Side-chain chemistry at a minibinder interface with a HEAT repeat protein

A surface that mixes exposed hydrophobic groups with charges of both signs poses a double problem: a binder must cover the former while compensating any of the latter that it removes from water. The site considered here, on a HEAT repeat domain-containing protein from Pseudomonadota, is such a surface.

The target sequence, possibly a single domain, is: MLVKSAARAHMNRSPVPEPHADFKTLTKVELHGLADELLACDTAAVERCVNFVLADTKGLWHGRARALMCRRLKHCDLGRTHRTALVDCITQRLRLGLFSEQFKDQLRLAMHLDLEKTLLACRQIAQSDKPYVRRYAQWALSLHAPEDMS

The starting 70-residue minibinder is: MSELRELIAALESRDFADDRDFDDYLWDSPFPDSAELSSALEEADQRLFEEGEFSGEVQESFIEILRRRL

Predicted complex (target, then binder):
């Protein structure tokens, strides 16, 4: 069973194990090691780093580690499940304003994985009441200005 | 000398092109986790986020927050 956990909470769904609560305890050295596993792009490294990006754990170095992992994930083969989860997660963080200053590389990854869906999300919230949400949405849109067809 | 003092000195001596350059410097730096550094950097990071685009004025604000923790 389940839920007891969790699911929480949510919670009429199939049980899903709580992902990666242990990520909160990773030190800077351990975060460097995790991000460096992506240099080989092996399946286990991809799975673990995608899960780290999705978990969005707090910590001084976590945002910077996520940014680096997002840069490196662009060069790995990602299956459809990972691509969809990342794009959905990152665009939802943008819509809700649940992100920190190190978010640009997450948006770059989402644009790389699904440019049209990501830019649609940016257009939908370009008029957000939250100034920082508008700034990030407008920044992403500016990289793909409508007048630049070349 | 404290890790925080060393970080402040290193930041005072550098110009950064943008927020990514700044973040990469901190990430690549030899400064490990410590409660002192973590607490100071979290406060400084919040100010960076609140100020918007990265600039020399934002960098100086960041450094001043760190100095107050000495």
């Amino acid at each position: 069973m389940l839920v007891k956990s969790a699911a929480r909470a949510h919670m009429n769904r199939s049980p899903v194990p709580e992902p990666h609560a242990d990520f909160k305890t990773l030190t800077k050295v351990e975060l460097h090691g995790l991000a460096d596993e992506l240099l080989a792009c092996d399946t286990a490294a991809v799975e673990r780093c995608v899960n780290f990006v999705l978990a969005d754990t707090k910590g001084l170095w976590h945002g910077r580690a996520r940014a680096l992992m997002c840069r490196r994930l662009k060069h790995c083969d990602l299956g459809r499940t990972h691509r969809t989860a990342l794009v959905d997660c990152i665009t939802q963080r943008l819509r809700l304003g649940l992100f920190s200053e190190q978010f640009k590389d997450q948006l770059r990854l989402a644009m790389h994985l699904d440019l049209e869906k990501t830019l649609l999300a940016c257009r939908q919230i370009a008029q957000s009441d939250k100034p920082y949400v508008r700034r990030y949405a407008q920044w992403a849109l500016s990289l793909h200005a409508p007048e630049d067809m070349s | 000398m404290s890790e925080l003092r060393e970080l402040i000195a290193a930041l005072e001596s550098r110009d950064f092109a943008d927020d990514r350059d700044f973040d990469d410097y901190l990430w690549d730096s030899p400064f490990p986790d410590s409660a002192e550094l973590s607490s100071a950097l979290e406060e400084a990071d919040q100010r960076l986020f609140e100020e918007g685009e990265f600039s020399g004025e934002v960098q100086e604000s960041f450094i001043e927050i760190l100095r107050r923790r000495l």

Target helices present L31, W61, A65 and L68 among K28, H32, R64 and R71, while loops supply L60 and F99 through Q102. The binder meets them with helices 2 and 3 and the intervening loop. Each round mutates the best design so far, the incumbent, which is replaced only when bettered. All structures and outcomes are computed, and none has been confirmed by experiment.

1. D19E+D24G alters two helix 2 aspartates, which form salt bridges with target K104 and R71, respectively. The predicted consequence for complex formation is negligible. E19 only grazes K104 and G24 has no stable partner, suggesting that neither bridge is essential in the starting design.

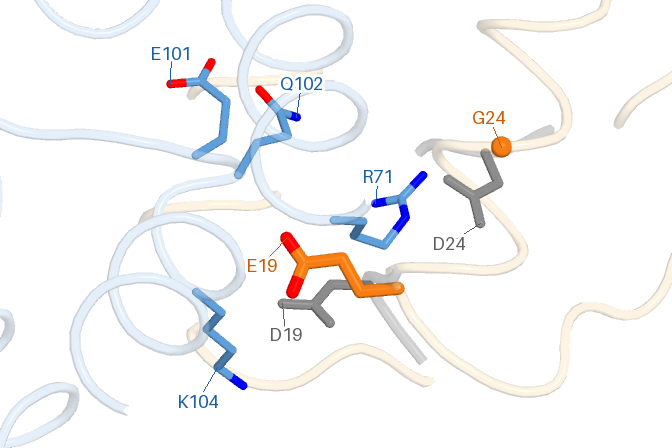
D19E+D24G, with old side chains in gray, new ones in orange, and target R71, E101, Q102 and K104 in blue. Throughout, dashed lines are the polar contacts of just the one model drawn; the description keeps to bonds found in a majority of the models.

2. L26F+L48Y replaces a helix 2 leucine lying against target W61 and R64 and a helix 3 leucine against E101. This variant is predicted to bind worse. Y48 still meets E101, but F26 loses R64, and binder D33 loses its hydrogen bond to the target K28 backbone. The bulkier rings may fit less well, though their effects cannot be separated.

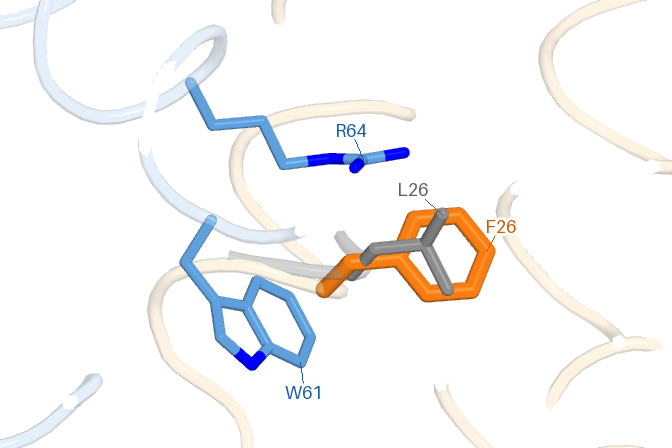
L26F beside target W61 and R64.

3. R20M+L48D changes the same helix 3 leucine and a helix 2 arginine that rests on target R71 and pairs with D105. Predicted recognition is far poorer than in the incumbent. No reliable binding geometry emerges; removing a salt bridge and placing a carboxylate near target E101 are both plausible causes.

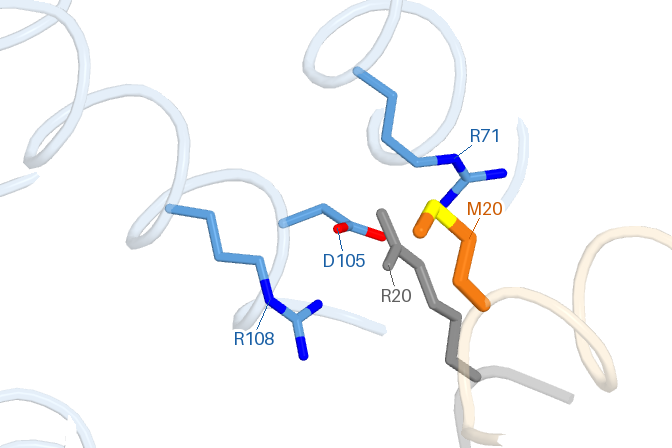
R20M with target R71, D105 and R108.

4. D23I+E53D replaces a helix 2 aspartate that bridges to target R64 and touches Q102, along with a loop glutamate that grazes K104. The pair amounts to a large loss for predicted binding. The binder cannot be placed with confidence, and depriving R64 of a countercharge seems a likelier cause than the conservative loop mutation.

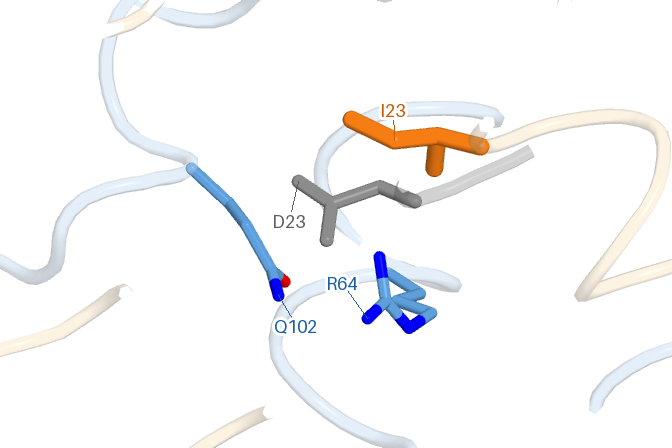
D23I with target R64 and Q102.

5. R20E+D24S changes the residues that bridge to target D105 and R71, respectively. Predicted binding is down. E20 sets a negative charge near D105, S24 holds no lasting contact, and binder L48 leaves target E101. Since losing D24 is tolerated in round 1, the charge reversal is the stronger suspect.

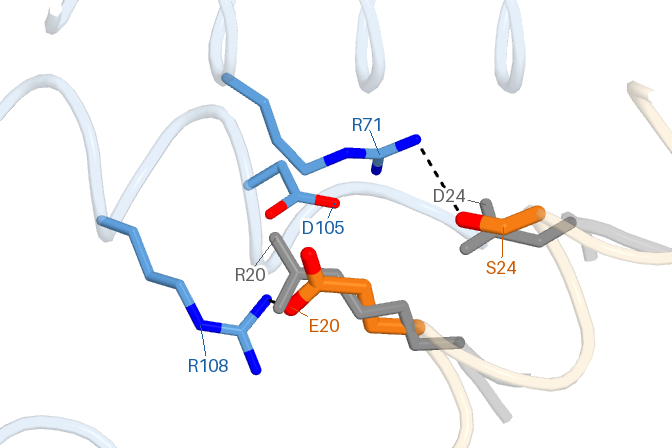
R20E+D24S near target R71, D105 and R108.

6. W27F+L37I alters the helix 2 tryptophan seated among target L31, H32, W61, R64, A65 and L68, and a helix 3 leucine that brushes L60 and W61. The computed consequence for complex formation is a gain, and both mutations are carried forward. F27 keeps that packing and adds K28, although the backbone hydrogen bonds to K28 and H32 lapse. Binder D28 now hydrogen-bonds to H32. Because I37 has no stable contact, a better-fitting ring is the likelier, though unisolated, explanation.

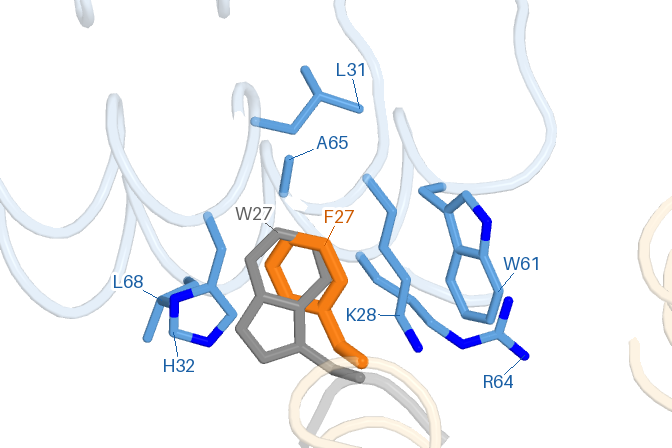
W27F among target K28, L31, H32, W61, R64, A65 and L68.

7. F27L puts an aliphatic side chain in place of the ring in that pocket. The variant is expected to bind far worse. The binder shifts, and L27 loses target K28, L31 and A65. Hydrophobicity alone appears insufficient without the ring's reach and flat face.

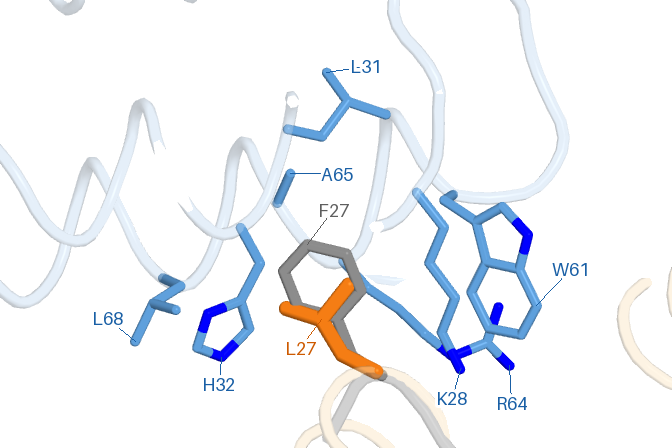
F27L among target K28, L31, H32, W61, R64, A65 and L68.

8. D23S+D33A removes a salt-bridge partner of target R64 and a loop aspartate that hydrogen-bonds to W61 and the K28 backbone. Modelled recognition is poorer than in the incumbent. S23 hydrogen-bonds to Q102 but gives up R64, while A33 merely skims L60 and W61. As in round 4, charge at position 23 may matter, although the loop bonds also disappear.

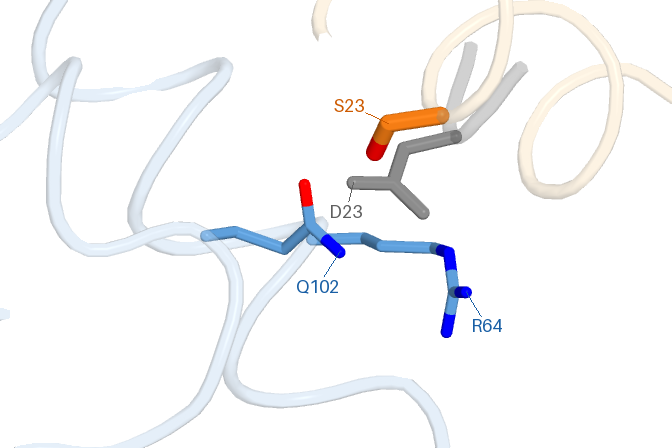
D23S with target R64 and Q102.

9. F22Y+F49L changes a helix 2 phenylalanine without stable contacts and one in helix 3 lying against target F99, S100, E101 and Y132. The pair represents a gain for predicted binding and enters the incumbent. L49 retains those neighbours, adds Y136 and makes a backbone hydrogen bond to R135, while Y22 grazes R64. Binder F27 regains its backbone bond to target H32 as D28 loses its own bond there. Leucine may settle more readily into this aromatic patch, but Y22 could also contribute.

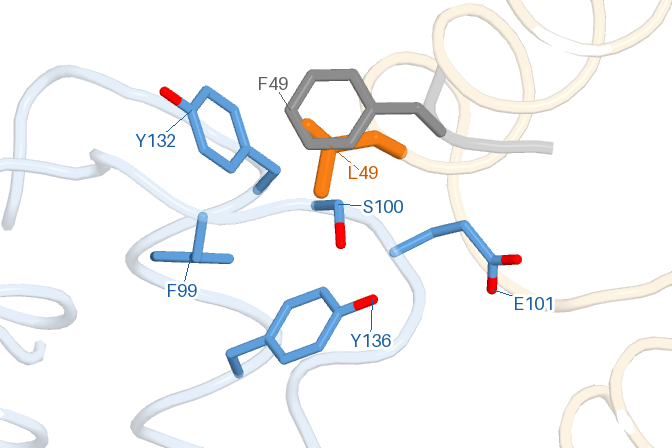
F49L against target F99, S100, E101, Y132 and Y136.

10. P32G replaces a loop proline that has no persistent target contact. Predicted binding is up, and the mutation is kept. G32 lightly touches target L60 and W61, and binder F31 gains a backbone hydrogen bond to K28. Glycine probably frees the loop to present its backbone more favourably.

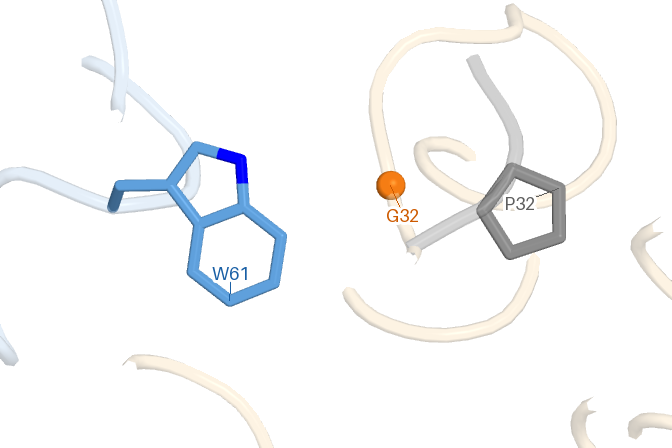
P32G near target W61, with the old binder laid onto the new pose.

11. A44V+L48I introduces β-branched residues into helix 3, where A44 has no stable partner and L48 meets target E101. The predicted effect on complex formation is a gain, giving a new incumbent. V44 remains unengaged and I48 still meets E101. Binder D33 now packs against target W61, while L41 loses W61 and L49 its bond to R135. These contacts do not clearly explain the gain.

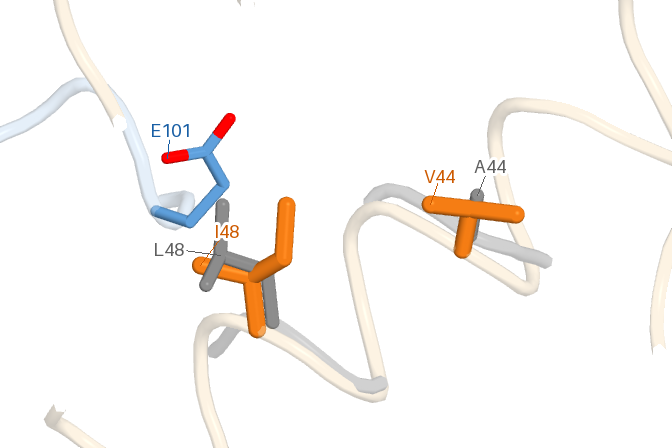
A44V+L48I with target E101.

12. D28N+L41F alters a helix 2 aspartate grazing target H32 and a helix 3 leucine resting on L60. This variant is predicted to bind worse. Both contacts persist and binder L49 regains its bond to R135, but binder D33 loses its packing against L60 and W61. The larger F41 may disturb the neighbouring loop.

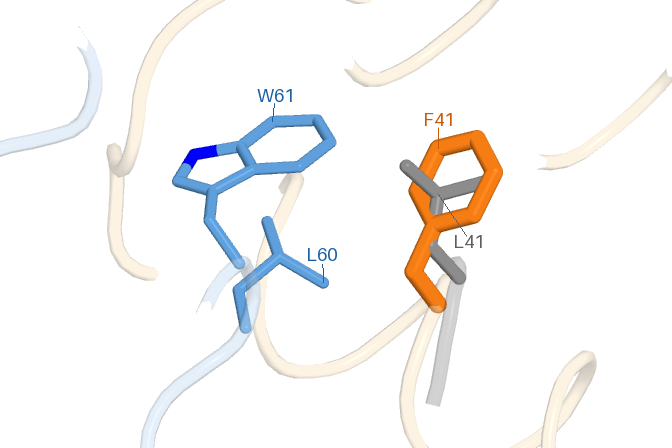
L41F beside target L60 and W61.

13. D19E+L41F lengthens the acid paired with target K104 and again enlarges the leucine on L60. Computed recognition is far poorer than in the incumbent. E19 keeps the bridge and F41 keeps L60, yet binder D33 again loses L60 and W61. The contacts leave unexplained why this loss exceeds that of round 12.

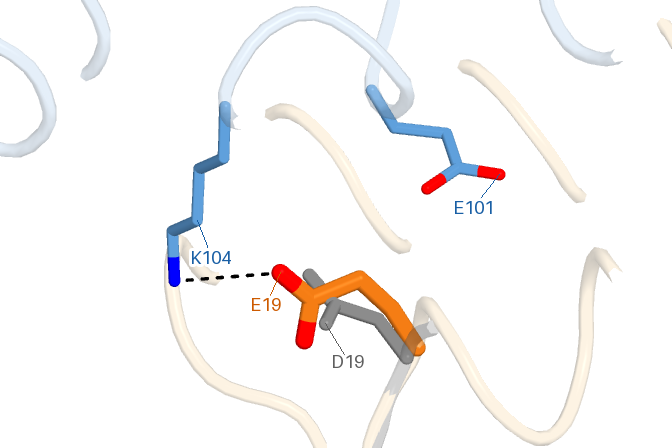
D19E with target E101 and K104.

14. E36A+L41F combines the same mutation beside target L60 with removal of a helix 3 glutamate lacking stable contacts. The combination is a large loss for modelled binding. A36 stays unengaged and F41 reaches both L60 and W61, but binder D33 loses L60. The ring's added contact may come at the loop's expense, though the size of the loss is unexplained.

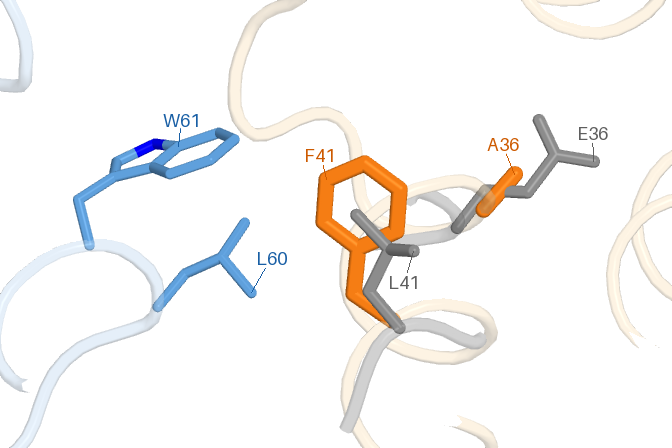
E36A+L41F with target L60 and W61.

15. I37L+L41F changes two helix 3 residues at target L60, the first only brushing it. Predicted binding is down. L37 has no lasting contact, and F41 meets L60 and W61. Binder D33 trades packing against W61 for a hydrogen bond, and binder D23 loses Q102, again suggesting that the ring unsettles other contacts.

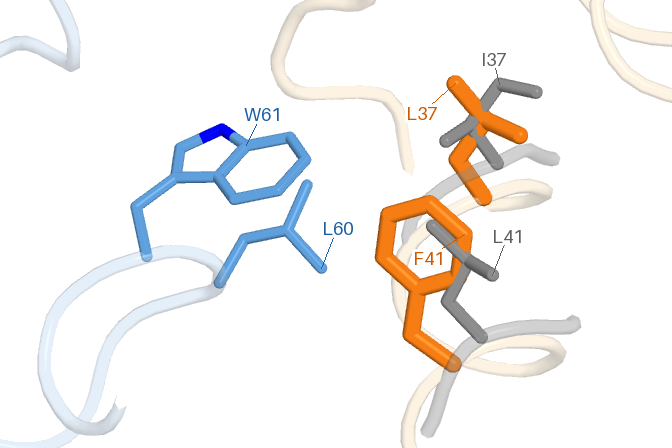
I37L+L41F with target L60 and W61.

16. E53K reverses the charge of a loop residue that now has no stable target contact. The predicted consequence for complex formation is a loss. K53 is likewise unengaged, while binder D33 loses target L60 and W61 and binder L49 regains its bond to R135. Longer-range repulsion from the site's basic residues is possible, but no direct contact accounts for the result.

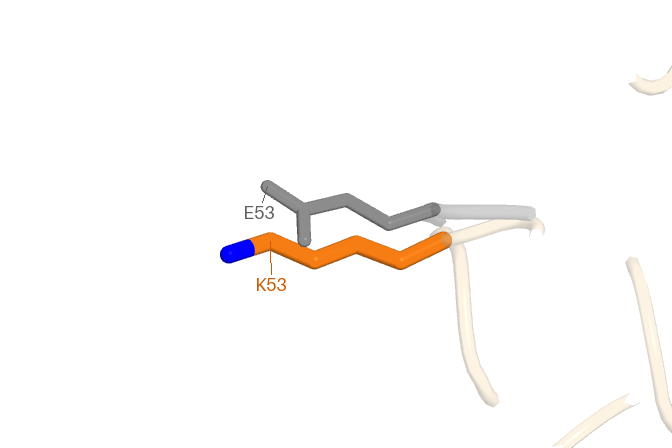
E53K, with no target residue close enough to be drawn.

17. F27N+E50Y replaces the ring in the pocket around target W61 and L68, and a helix 3 glutamate with a backbone hydrogen bond to R135. The variant is expected to bind far worse. No dependable arrangement of the complex is found. Given round 7, a small polar amide probably cannot fill the pocket, although Y50 may add to the loss.

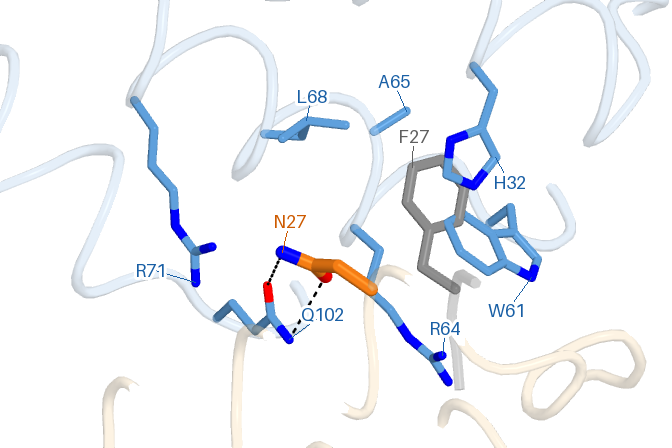
F27N with target H32, W61, R64, A65, L68, R71 and Q102.

The best design is the incumbent from round 11, carrying F22Y+W27F+P32G+L37I+A44V+L48I+F49L. Its interface is modelled with confidence, and its predicted binding is far better than that of the starting design.

Its sequence is: MSELRELIAALESRDFADDRDYDDYLFDSPFGDSAEISSALEEVDQRILEEGEFSGEVQESFIEILRRRL

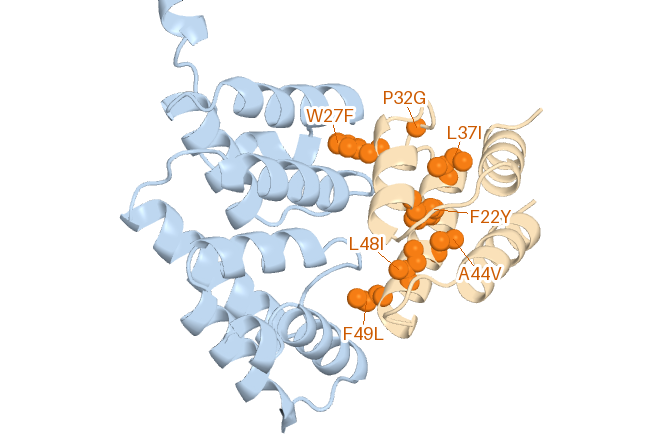
The whole final complex, with the target in pale blue, the binder in pale orange and side chains that differ from the start as orange spheres.

The predictions favor a binder anchored by phenylalanine at position 27, in the target pocket lined by L31, H32, W61, R64, A65 and L68. Around it they favor complementary charges, with binder D23 facing R64 and R20 facing D105, although this evidence comes from paired mutations. Binder D45 also bridges to R64 but is untested, while the bridges from D19 and D24 appear less important. In the loop, glycine at 32 is preferred, alongside backbone hydrogen bonds to target K28 and packing of binder D33 against L60 and W61. Along helix 3, the favored design uses medium-sized aliphatic side chains: L41 on target L60, I48 on E101, and L49 among F99, Y132 and Y136.

The predictions disfavor a smaller, non-aromatic residue at binder position 27 and lysine at 53. They also count against combinations that remove the charge at 23, neutralize or reverse it at 20, or put a ring at 26 or a ring or acid at 48. Phenylalanine at 41, though never tested alone, accompanies weaker predicted binding in every pairing tried.